# Reading the interface between a nanobody and EthD

The surface this nanobody covers is a patch of helix and loop where nonpolar side chains lie among charged ones. It belongs to the target, the ethyl tert-butyl ether degradation protein EthD from Alphaproteobacteria.

Target sequence: MGLYTYVAFICPTPGREEEFDHWYDTVHMPDVARMPGVVSARRFHIERIKTKDWEPPAWRSMAIYELETDDPEITLAAIREASGTDIMPLSDAMTKDGMLTIVGRPTASIG

Starting nanobody sequence: QVQLQESGGGLVQPGGSLRLSCAASGTTVSKNIMGWYRQAPGKERELVASILPSGFTLYAESVEGRFTISRDNVKNTLYLQMNSLKPEDTAMYYCRDFQTQSWGQGTQVTVSS

Folding the sequences together gives this model.
Amino acid sequence: MGLYTYVAFICPTPGREEEFDHWYDTVHMPDVARMPGVVSARRFHIERIKTKDWEPPAWRSMAIYELETDDPEITLAAIREASGTDIMPLSDAMTKDGMLTIVGRPTASIG
Amino acid sequence: QVQLQESGGGLVQPGGSLRLSCAASGTTVSKNIMGWYRQAPGKERELVASILPSGFTLYAESVEGRFTISRDNVKNTLYLQMNSLKPEDTAMYYCRDFQTQSWGQGTQVTVSS
């Protein structure tokens, strides 16, 4: 059984940020947390993005999911198959423009 | 009130087969993501297989090709067909409804010569 971290950086639809926050926290994050392999979920308002020489998407939201699975593709496939269905309805307050998702395997920690 | 009741476990020799059943009430198997977990002595509970409402199935690498998850929507029952059983498949097997976060009581599978 392996441990992985799945991170999503998301842009709300402009002008609908409060609707996005409410929907994500009360509907979407719980739906994702119920996917096979997900053991916890946390969401953050992004306070600062610092890059060198490029303009990032206007990411406002960062969601972090911890996974316990032999293969994180199990969880990612479940999310893909569920997305936009009755078990994971989507909101127009979220745009997929500029969305970034990352899967990492933890190798070290302090604390 | 959601209830999940597993059955079909038992003692079987290596290479044998068993079919586990999970009868559900208070929930609809066809509308939820359903799955099977197992827990061997001294180990953490691990995901074995899951099936989505669409019928899409997912398997742990350790069981792929040997186990098949399925459901009977009329009987509201989830199944796990386990073929080519190995001693390392020995565990308590649990039914899971991911949407309600419900667990069954478990059924013991023992693979021993």

Residues are numbered sequentially along each chain, not by an antibody numbering scheme. At the outset, the nanobody's three binding loops (CDR1, CDR2 and CDR3) and part of its framework meet the target's loop residues Met35, Pro36 and Ile87 and its helix residues Ile74, Ala78 and Glu81.

All structures and outcomes here are computed, and none has been measured. Each trial makes one or more substitutions in the nanobody and is compared with the baseline, the best design up to that point.

## Across the three CDR loops

Trial 1. What does I33W/F56R, spanning CDR1 and CDR2, do to the starting design?

Prediction: The pair is expected to reduce affinity greatly, so the baseline stays. In the baseline, Ile33 packs against the target's Met35, Pro36 and Ile87, and Phe56 against its Glu81. The variant has no reliable pose. Tryptophan may be too bulky, or arginine a poor substitute for a ring, but the effects cannot be separated here.

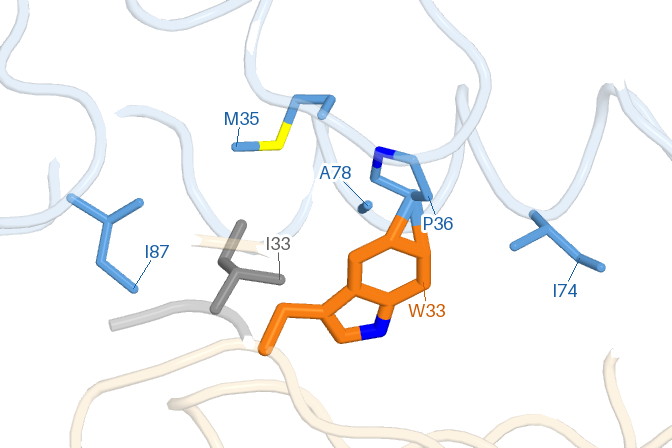
I33W beside the target's Met35, Pro36 and Ile87, with the old side chain gray, the new one orange and target residues blue. These views use one predicted model apiece and draw its polar contacts as dashes; the discussion ignores those that don't recur across predictions.

Trial 2. How does P53G/F56I, within CDR2, fare?

Prediction: It comes out far behind and is dropped. Pro53 ordinarily rests on the target's Ile87, and Phe56 on its Glu81, but the altered nanobody cannot be placed with confidence. Glycine loosens a backbone that proline restrains, and isoleucine lacks a flat aromatic face. Either could contribute.

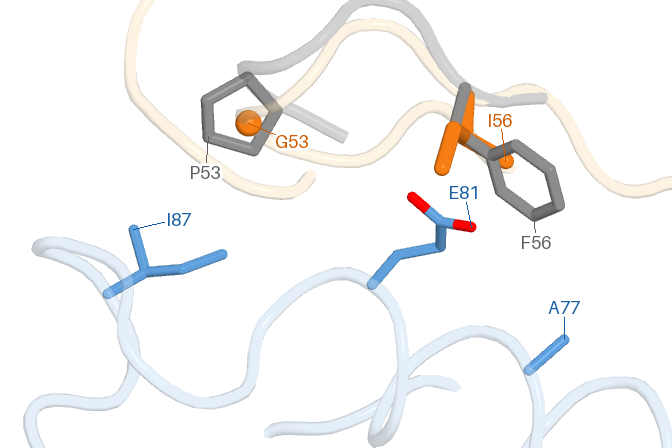
P53G/F56I laid onto the earlier design's pose, with the target's Ala77, Glu81 and Ile87.

Trial 3. What follows from Y59M/F98Y, in CDR2 and CDR3?

Prediction: A large loss of affinity is expected, and neither substitution is kept. Tyr59 only grazes the target's Ile74, while Phe98 lies against its Pro36. With no dependable pose for the variant, it is unclear whether the added hydroxyl at 98 or the missing ring at 59 matters more.

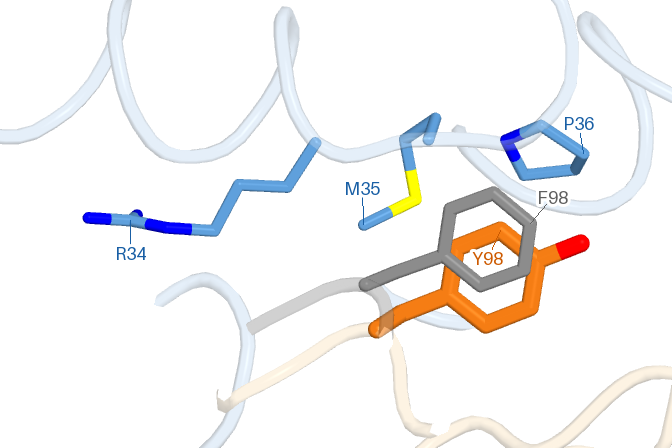
F98Y near the target's Arg34, Met35 and Pro36.

Trial 4. What happens with Q99N alone, in CDR3?

Prediction: The variant falls far behind the baseline, which is retained. Gln99 makes only glancing contact with the target's Arg34 and Ile87. Asparagine offers the same amide on a side chain one carbon shorter, yet no trustworthy pose emerges. Such light contacts do not explain so large an effect.

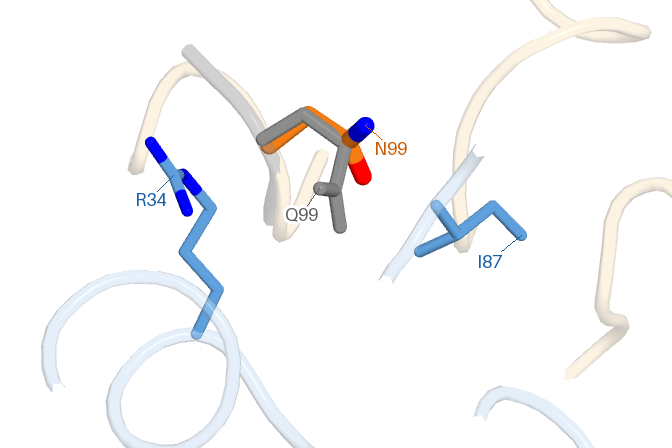
Q99N with the target's Arg34 and Ile87.

Trial 5. Where does L52F/Y59I, in CDR2, leave the design?

Prediction: This pair comes out behind and is set aside. Leu52 packs against the target's Glu81, and Tyr59 brushes its Ile74. Both replacements are hydrophobic, but the variant's placement is uncertain. Shape may therefore matter as well as nonpolar character, though neither position can be singled out.

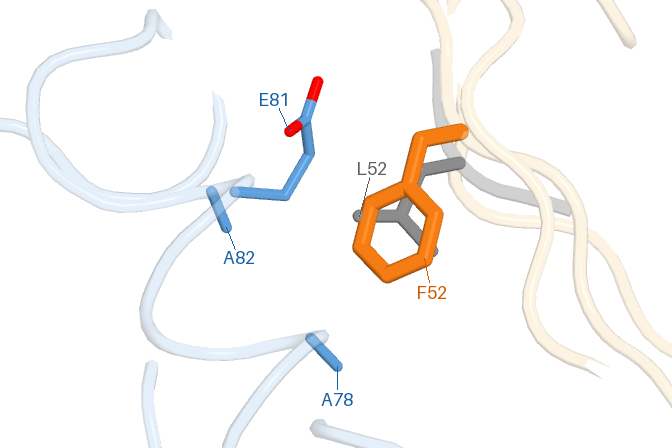
L52F beside the target's Ala78, Glu81 and Ala82.

Trial 6. How does I33H/F56R compare with the baseline?

Prediction: Affinity is expected to drop sharply, leaving the baseline unchanged. Histidine puts a polar ring where Ile33 meets the target's Met35, Pro36 and Ile87, and arginine replaces the ring that lies on its Glu81. No pose is convincing. Because F56R also appears in trial 1, these results say little about position 33 alone.

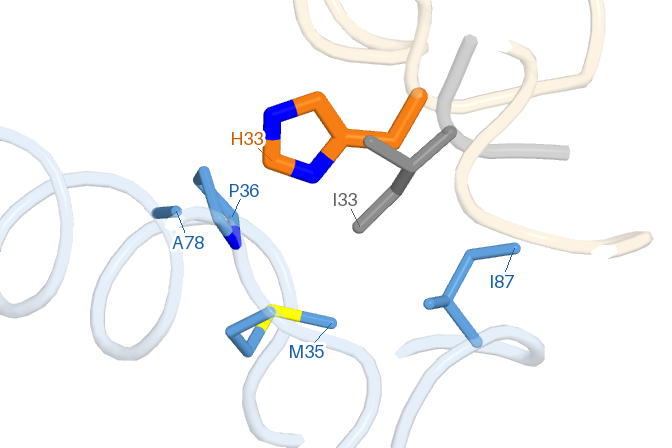
I33H near the target's Met35, Pro36, Ala78 and Ile87.

## CDR2 facing the target's Pro36 and Ile74

Trial 7. What is the effect of S50P, at the start of CDR2?

Prediction: It is expected to enhance affinity, and the variant becomes the baseline. Ser50 scarcely reaches the target's Pro36, whereas Pro50 packs against both Pro36 and Ile74. Trading a hydroxyl for a nonpolar ring plausibly suits this hydrophobic spot, even though the nanobody's Leu58 loses its contact with the target's Ala78.

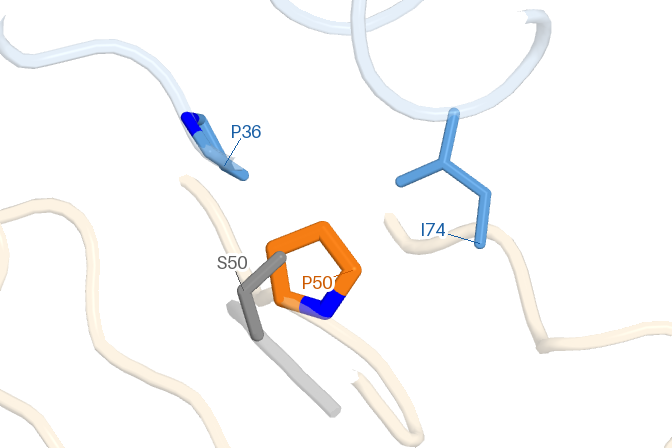
S50P with the target's Pro36 and Ile74.

Trial 8. How does P50G/L58F, both in CDR2, change the picture?

Prediction: The pair comes out ahead, and both substitutions are carried forward. Gly50 gives up proline's packing on the target's Pro36 and Ile74 and makes no steady contact. Position 58 moves from the target's Glu73 and Ile74, as leucine, to Pro36 and Ile74, as phenylalanine. The nanobody's Glu44 also loses contact with the target's Met1.

The aromatic ring thus takes over the patch that Pro50 covered, perhaps using room that glycine frees. Neither substitution is tested alone, so the gain belongs to the pair.

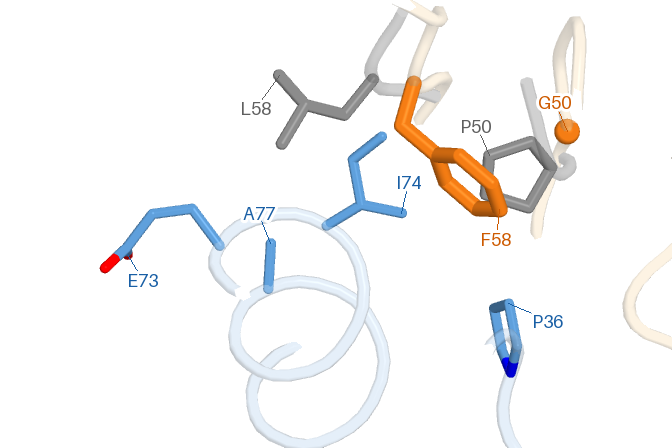
P50G/L58F beside the target's Pro36, Glu73, Ile74 and Ala77.

## CDR3 and the neighbouring loops

Trial 9. What does F58V/F98W do to the baseline carrying Gly50 and Phe58?

Prediction: It is expected to reduce affinity substantially and is not adopted. Phe58 covers the target's Pro36 and Ile74, and Phe98 also meets Pro36. The variant shrinks one side chain and enlarges the other, and its pose is unresolved. A gap at 58 or crowding at 98 could be responsible.

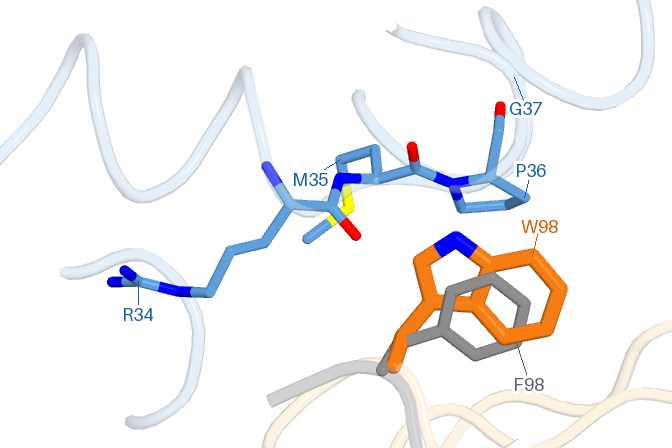
F98W near the target's Arg34, Met35, Pro36 and Gly37.

Trial 10. What comes of I33E/F98L, in CDR1 and CDR3?

Prediction: The design lands far behind, so the baseline holds. Ile33 now packs against the target's Met35 and Ile87, while Phe98 remains on its Pro36. Glutamate would bring a charge to nonpolar neighbours, and leucine removes an aromatic face. Without a credible pose, both explanations remain inferences.

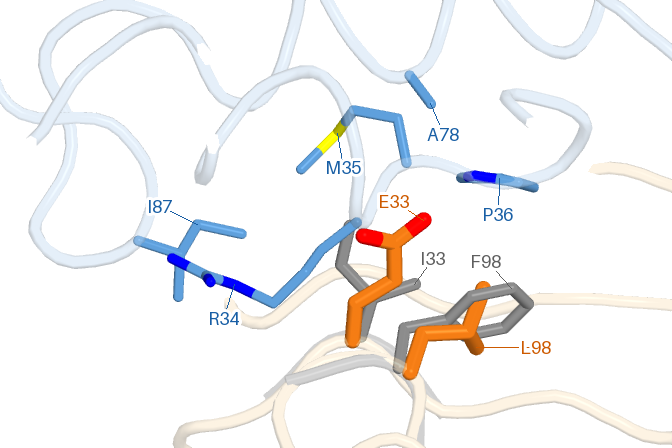
I33E/F98L laid onto the earlier design's pose, with the target's Met35, Pro36 and Ile87.

Trial 11. How does the nanobody respond to Y59W/F98P?

Prediction: Expected affinity falls steeply, and the pair is discarded. Tryptophan enlarges a side chain that just skims the target's Ile74. Proline removes the phenyl ring from the target's Pro36 and may also bend the CDR3 backbone. The variant cannot be positioned reliably, so its contacts are unknown.

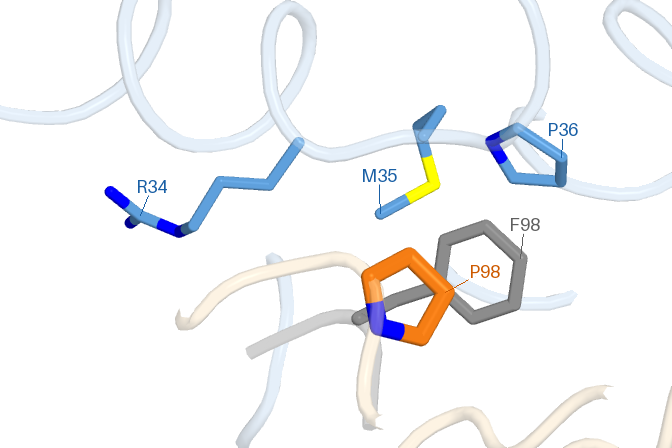
F98P laid onto the earlier design's pose, beside the target's Arg34, Met35 and Pro36.

Trial 12. What is the result of P53T/Q99N, in CDR2 and CDR3?

Prediction: It trails the baseline by a wide margin and is not kept. Pro53 and Gln99 both pack against the target's Ile87 in this baseline, and the variant yields no secure pose. Q99N is already costly alone in trial 4, so threonine need not be the cause.

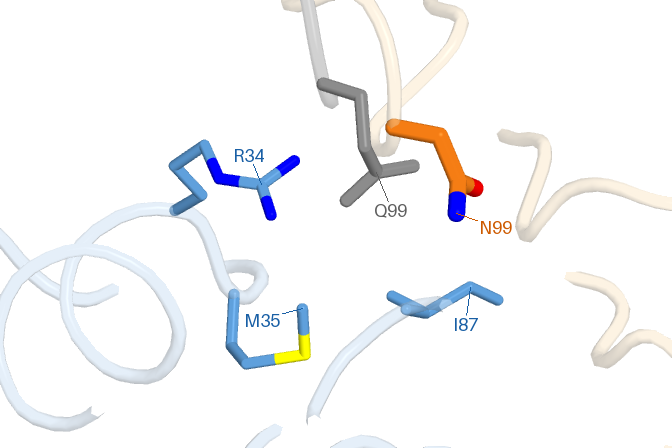
Q99N near the target's Arg34, Met35 and Ile87.

## CDR2 and CDR1 around the target's Glu81 and Ile87

Trial 13. What does F56R do by itself?

Prediction: A large reduction in affinity is expected, and Phe56 stays. Phenylalanine packs against the target's Ala77 and Glu81. Arginine keeps the Glu81 contact but loses Ala77 and sits near the target's Arg80, another positive charge.

Elsewhere, the nanobody's Ser54 gains a hydrogen bond to Glu81, its Ile33 leaves the target's Ile87, and its Glu46 is no longer near the target's like-charged Asp70. Lost packing and repulsion from Arg80 appear to outweigh the favorable changes.

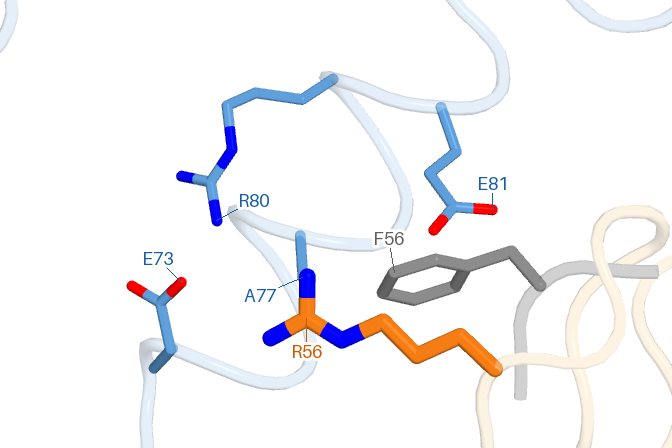
F56R among the target's Glu73, Ala77, Arg80 and Glu81.

Trial 14. How does I33V, in CDR1, perform?

Prediction: Valine comes out behind, and isoleucine is retained. Ile33 reaches the target's Met35 and Ile87, whereas Val33 packs against its Pro36 instead. Both side chains are branched and nonpolar, which suggests that isoleucine's extra carbon helps it span this part of the surface.

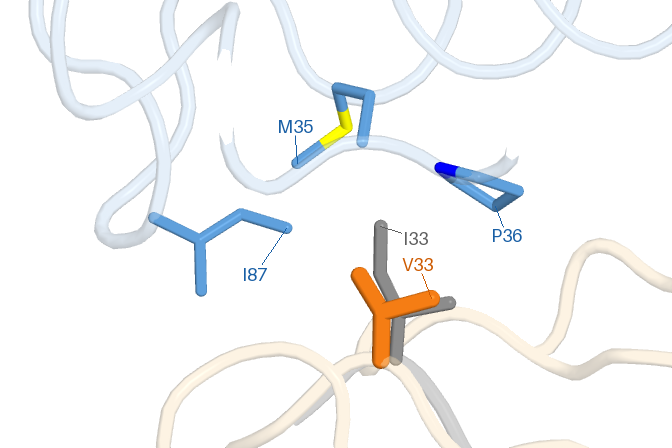
I33V with the target's Met35, Pro36 and Ile87.

Trial 15. What happens under L52S/F98L, in CDR2 and CDR3?

Prediction: The pair is expected to reduce affinity markedly, and the baseline stands. Leu52 packs against the target's Glu81 and Ala82, and Phe98 against its Pro36. Both replacements offer less nonpolar surface, which may be why no pose is well supported. Their separate shares are unknown.

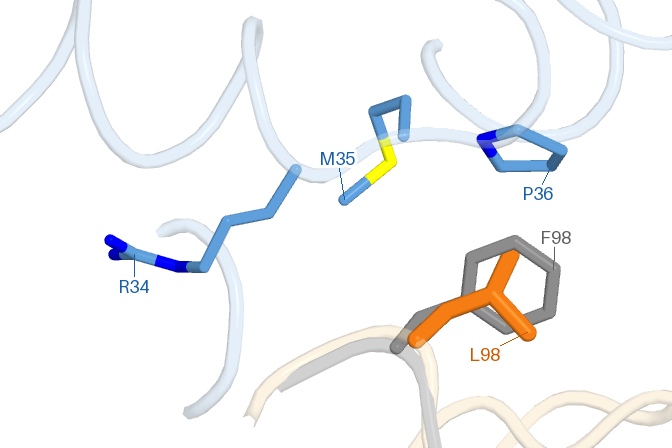
F98L laid onto the earlier design's pose, near the target's Arg34, Met35 and Pro36.

Trial 16. Where does F56N place the design?

Prediction: It ends up far behind and is not carried forward. Asn56 exchanges the ring's packing on the target's Ala77 and Glu81 for a hydrogen bond to Glu81. The nanobody's Ser54 also bonds to Glu81, while its Ile33 loses the target's Ile87 and its Glu46 moves away from the target's Asp70. Asparagine is neutral, so lost packing looks like a better general explanation at 56 than charge repulsion.

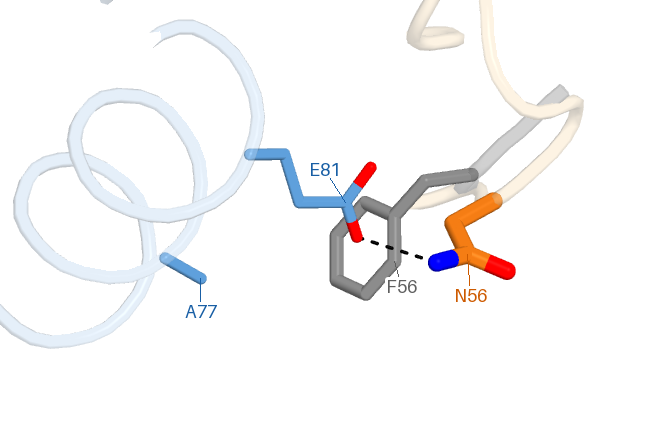
F56N beside the target's Ala77 and Glu81.

Trial 17. What does L52Q, in CDR2, bring?

Prediction: Expected affinity is much lower, so Leu52 remains. Leucine packs against the target's Glu81 and Ala82, while glutamine holds on to Glu81 only. A polar amide is probably a poor match for alanine's methyl group and the carbon portion of the glutamate side chain.

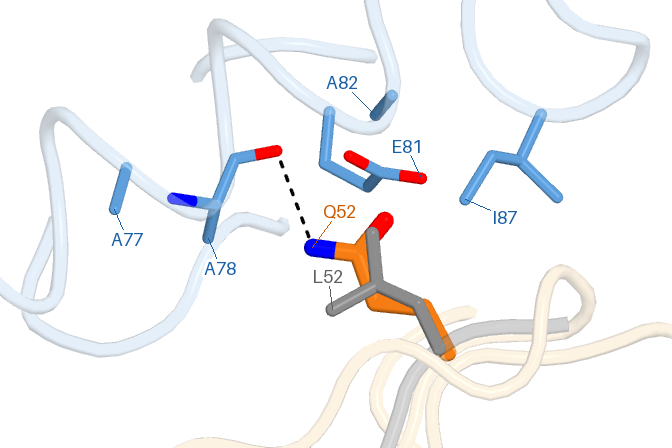
L52Q with the target's Ala78, Glu81, Ala82 and Ile87.

Trial 18. How does F56K fare?

Prediction: Lysine comes out behind, and the baseline is kept. Lys56 loses the ring's packing on the target's Ala77 and Glu81 and lies near its positively charged Arg80. The nanobody's Ser54 gains hydrogen bonds to Glu81, including one involving the backbone. Again, Ile33 parts from the target's Ile87 and Glu46 from its Asp70. The backbone bond might soften the loss, but the contacts do not settle why lysine costs less than arginine or asparagine.

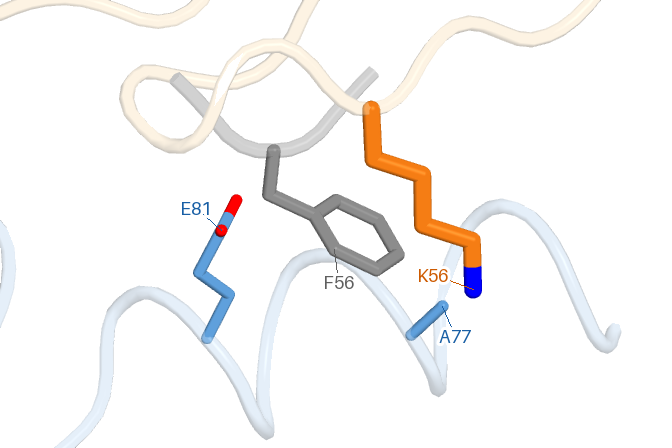
F56K near the target's Ala77 and Glu81.

## The interface as a whole

The best design is the one from trial 8, which differs from the start by S50G/L58F. It comes out far ahead of the starting nanobody in the prediction, and its modelled interface is moderately confident.

Final nanobody sequence: QVQLQESGGGLVQPGGSLRLSCAASGTTVSKNIMGWYRQAPGKERELVAGILPSGFTFYAESVEGRFTISRDNVKNTLYLQMNSLKPEDTAMYYCRDFQTQSWGQGTQVTVSS

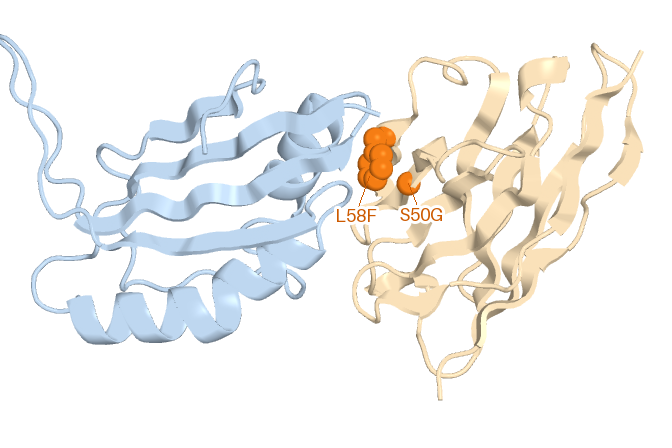
The whole final complex, with the target pale blue, the nanobody pale orange and side chains that differ from the start as orange spheres.

The predictions favor nonpolar cover over the target's Pro36 and Ile74. The nanobody's Phe58, paired with Gly50, supplies it, alongside Leu47 on Ile74 and Phe98 on Pro36. Every variant that replaces Phe98 falls far behind, although each carries a second substitution.

Along the target's Ala77, Glu81 and Ala82, the predictions favor an aromatic ring at nanobody position 56 and leucine at 52. Glu81 seems better treated as a surface to pack against than as a partner for polar groups, since new hydrogen bonds to it never make up for losing Phe56.

Around the target's Met35 and Ile87, they favor the reach of isoleucine at nanobody position 33. Pro53 and Gln99 also rest on Ile87, though only Gln99 is tested alone, and Gln101 packs against the target's Arg34. The nanobody's Glu44 and Glu46 remain near the target's like-charged Glu68 and Asp70, and no trial substitutes them.

The changes to avoid, according to these predictions, are shortening the nanobody's side chains at 33 or 99, making 52 or 56 polar, and placing a positive charge at 56 beside the target's Arg80.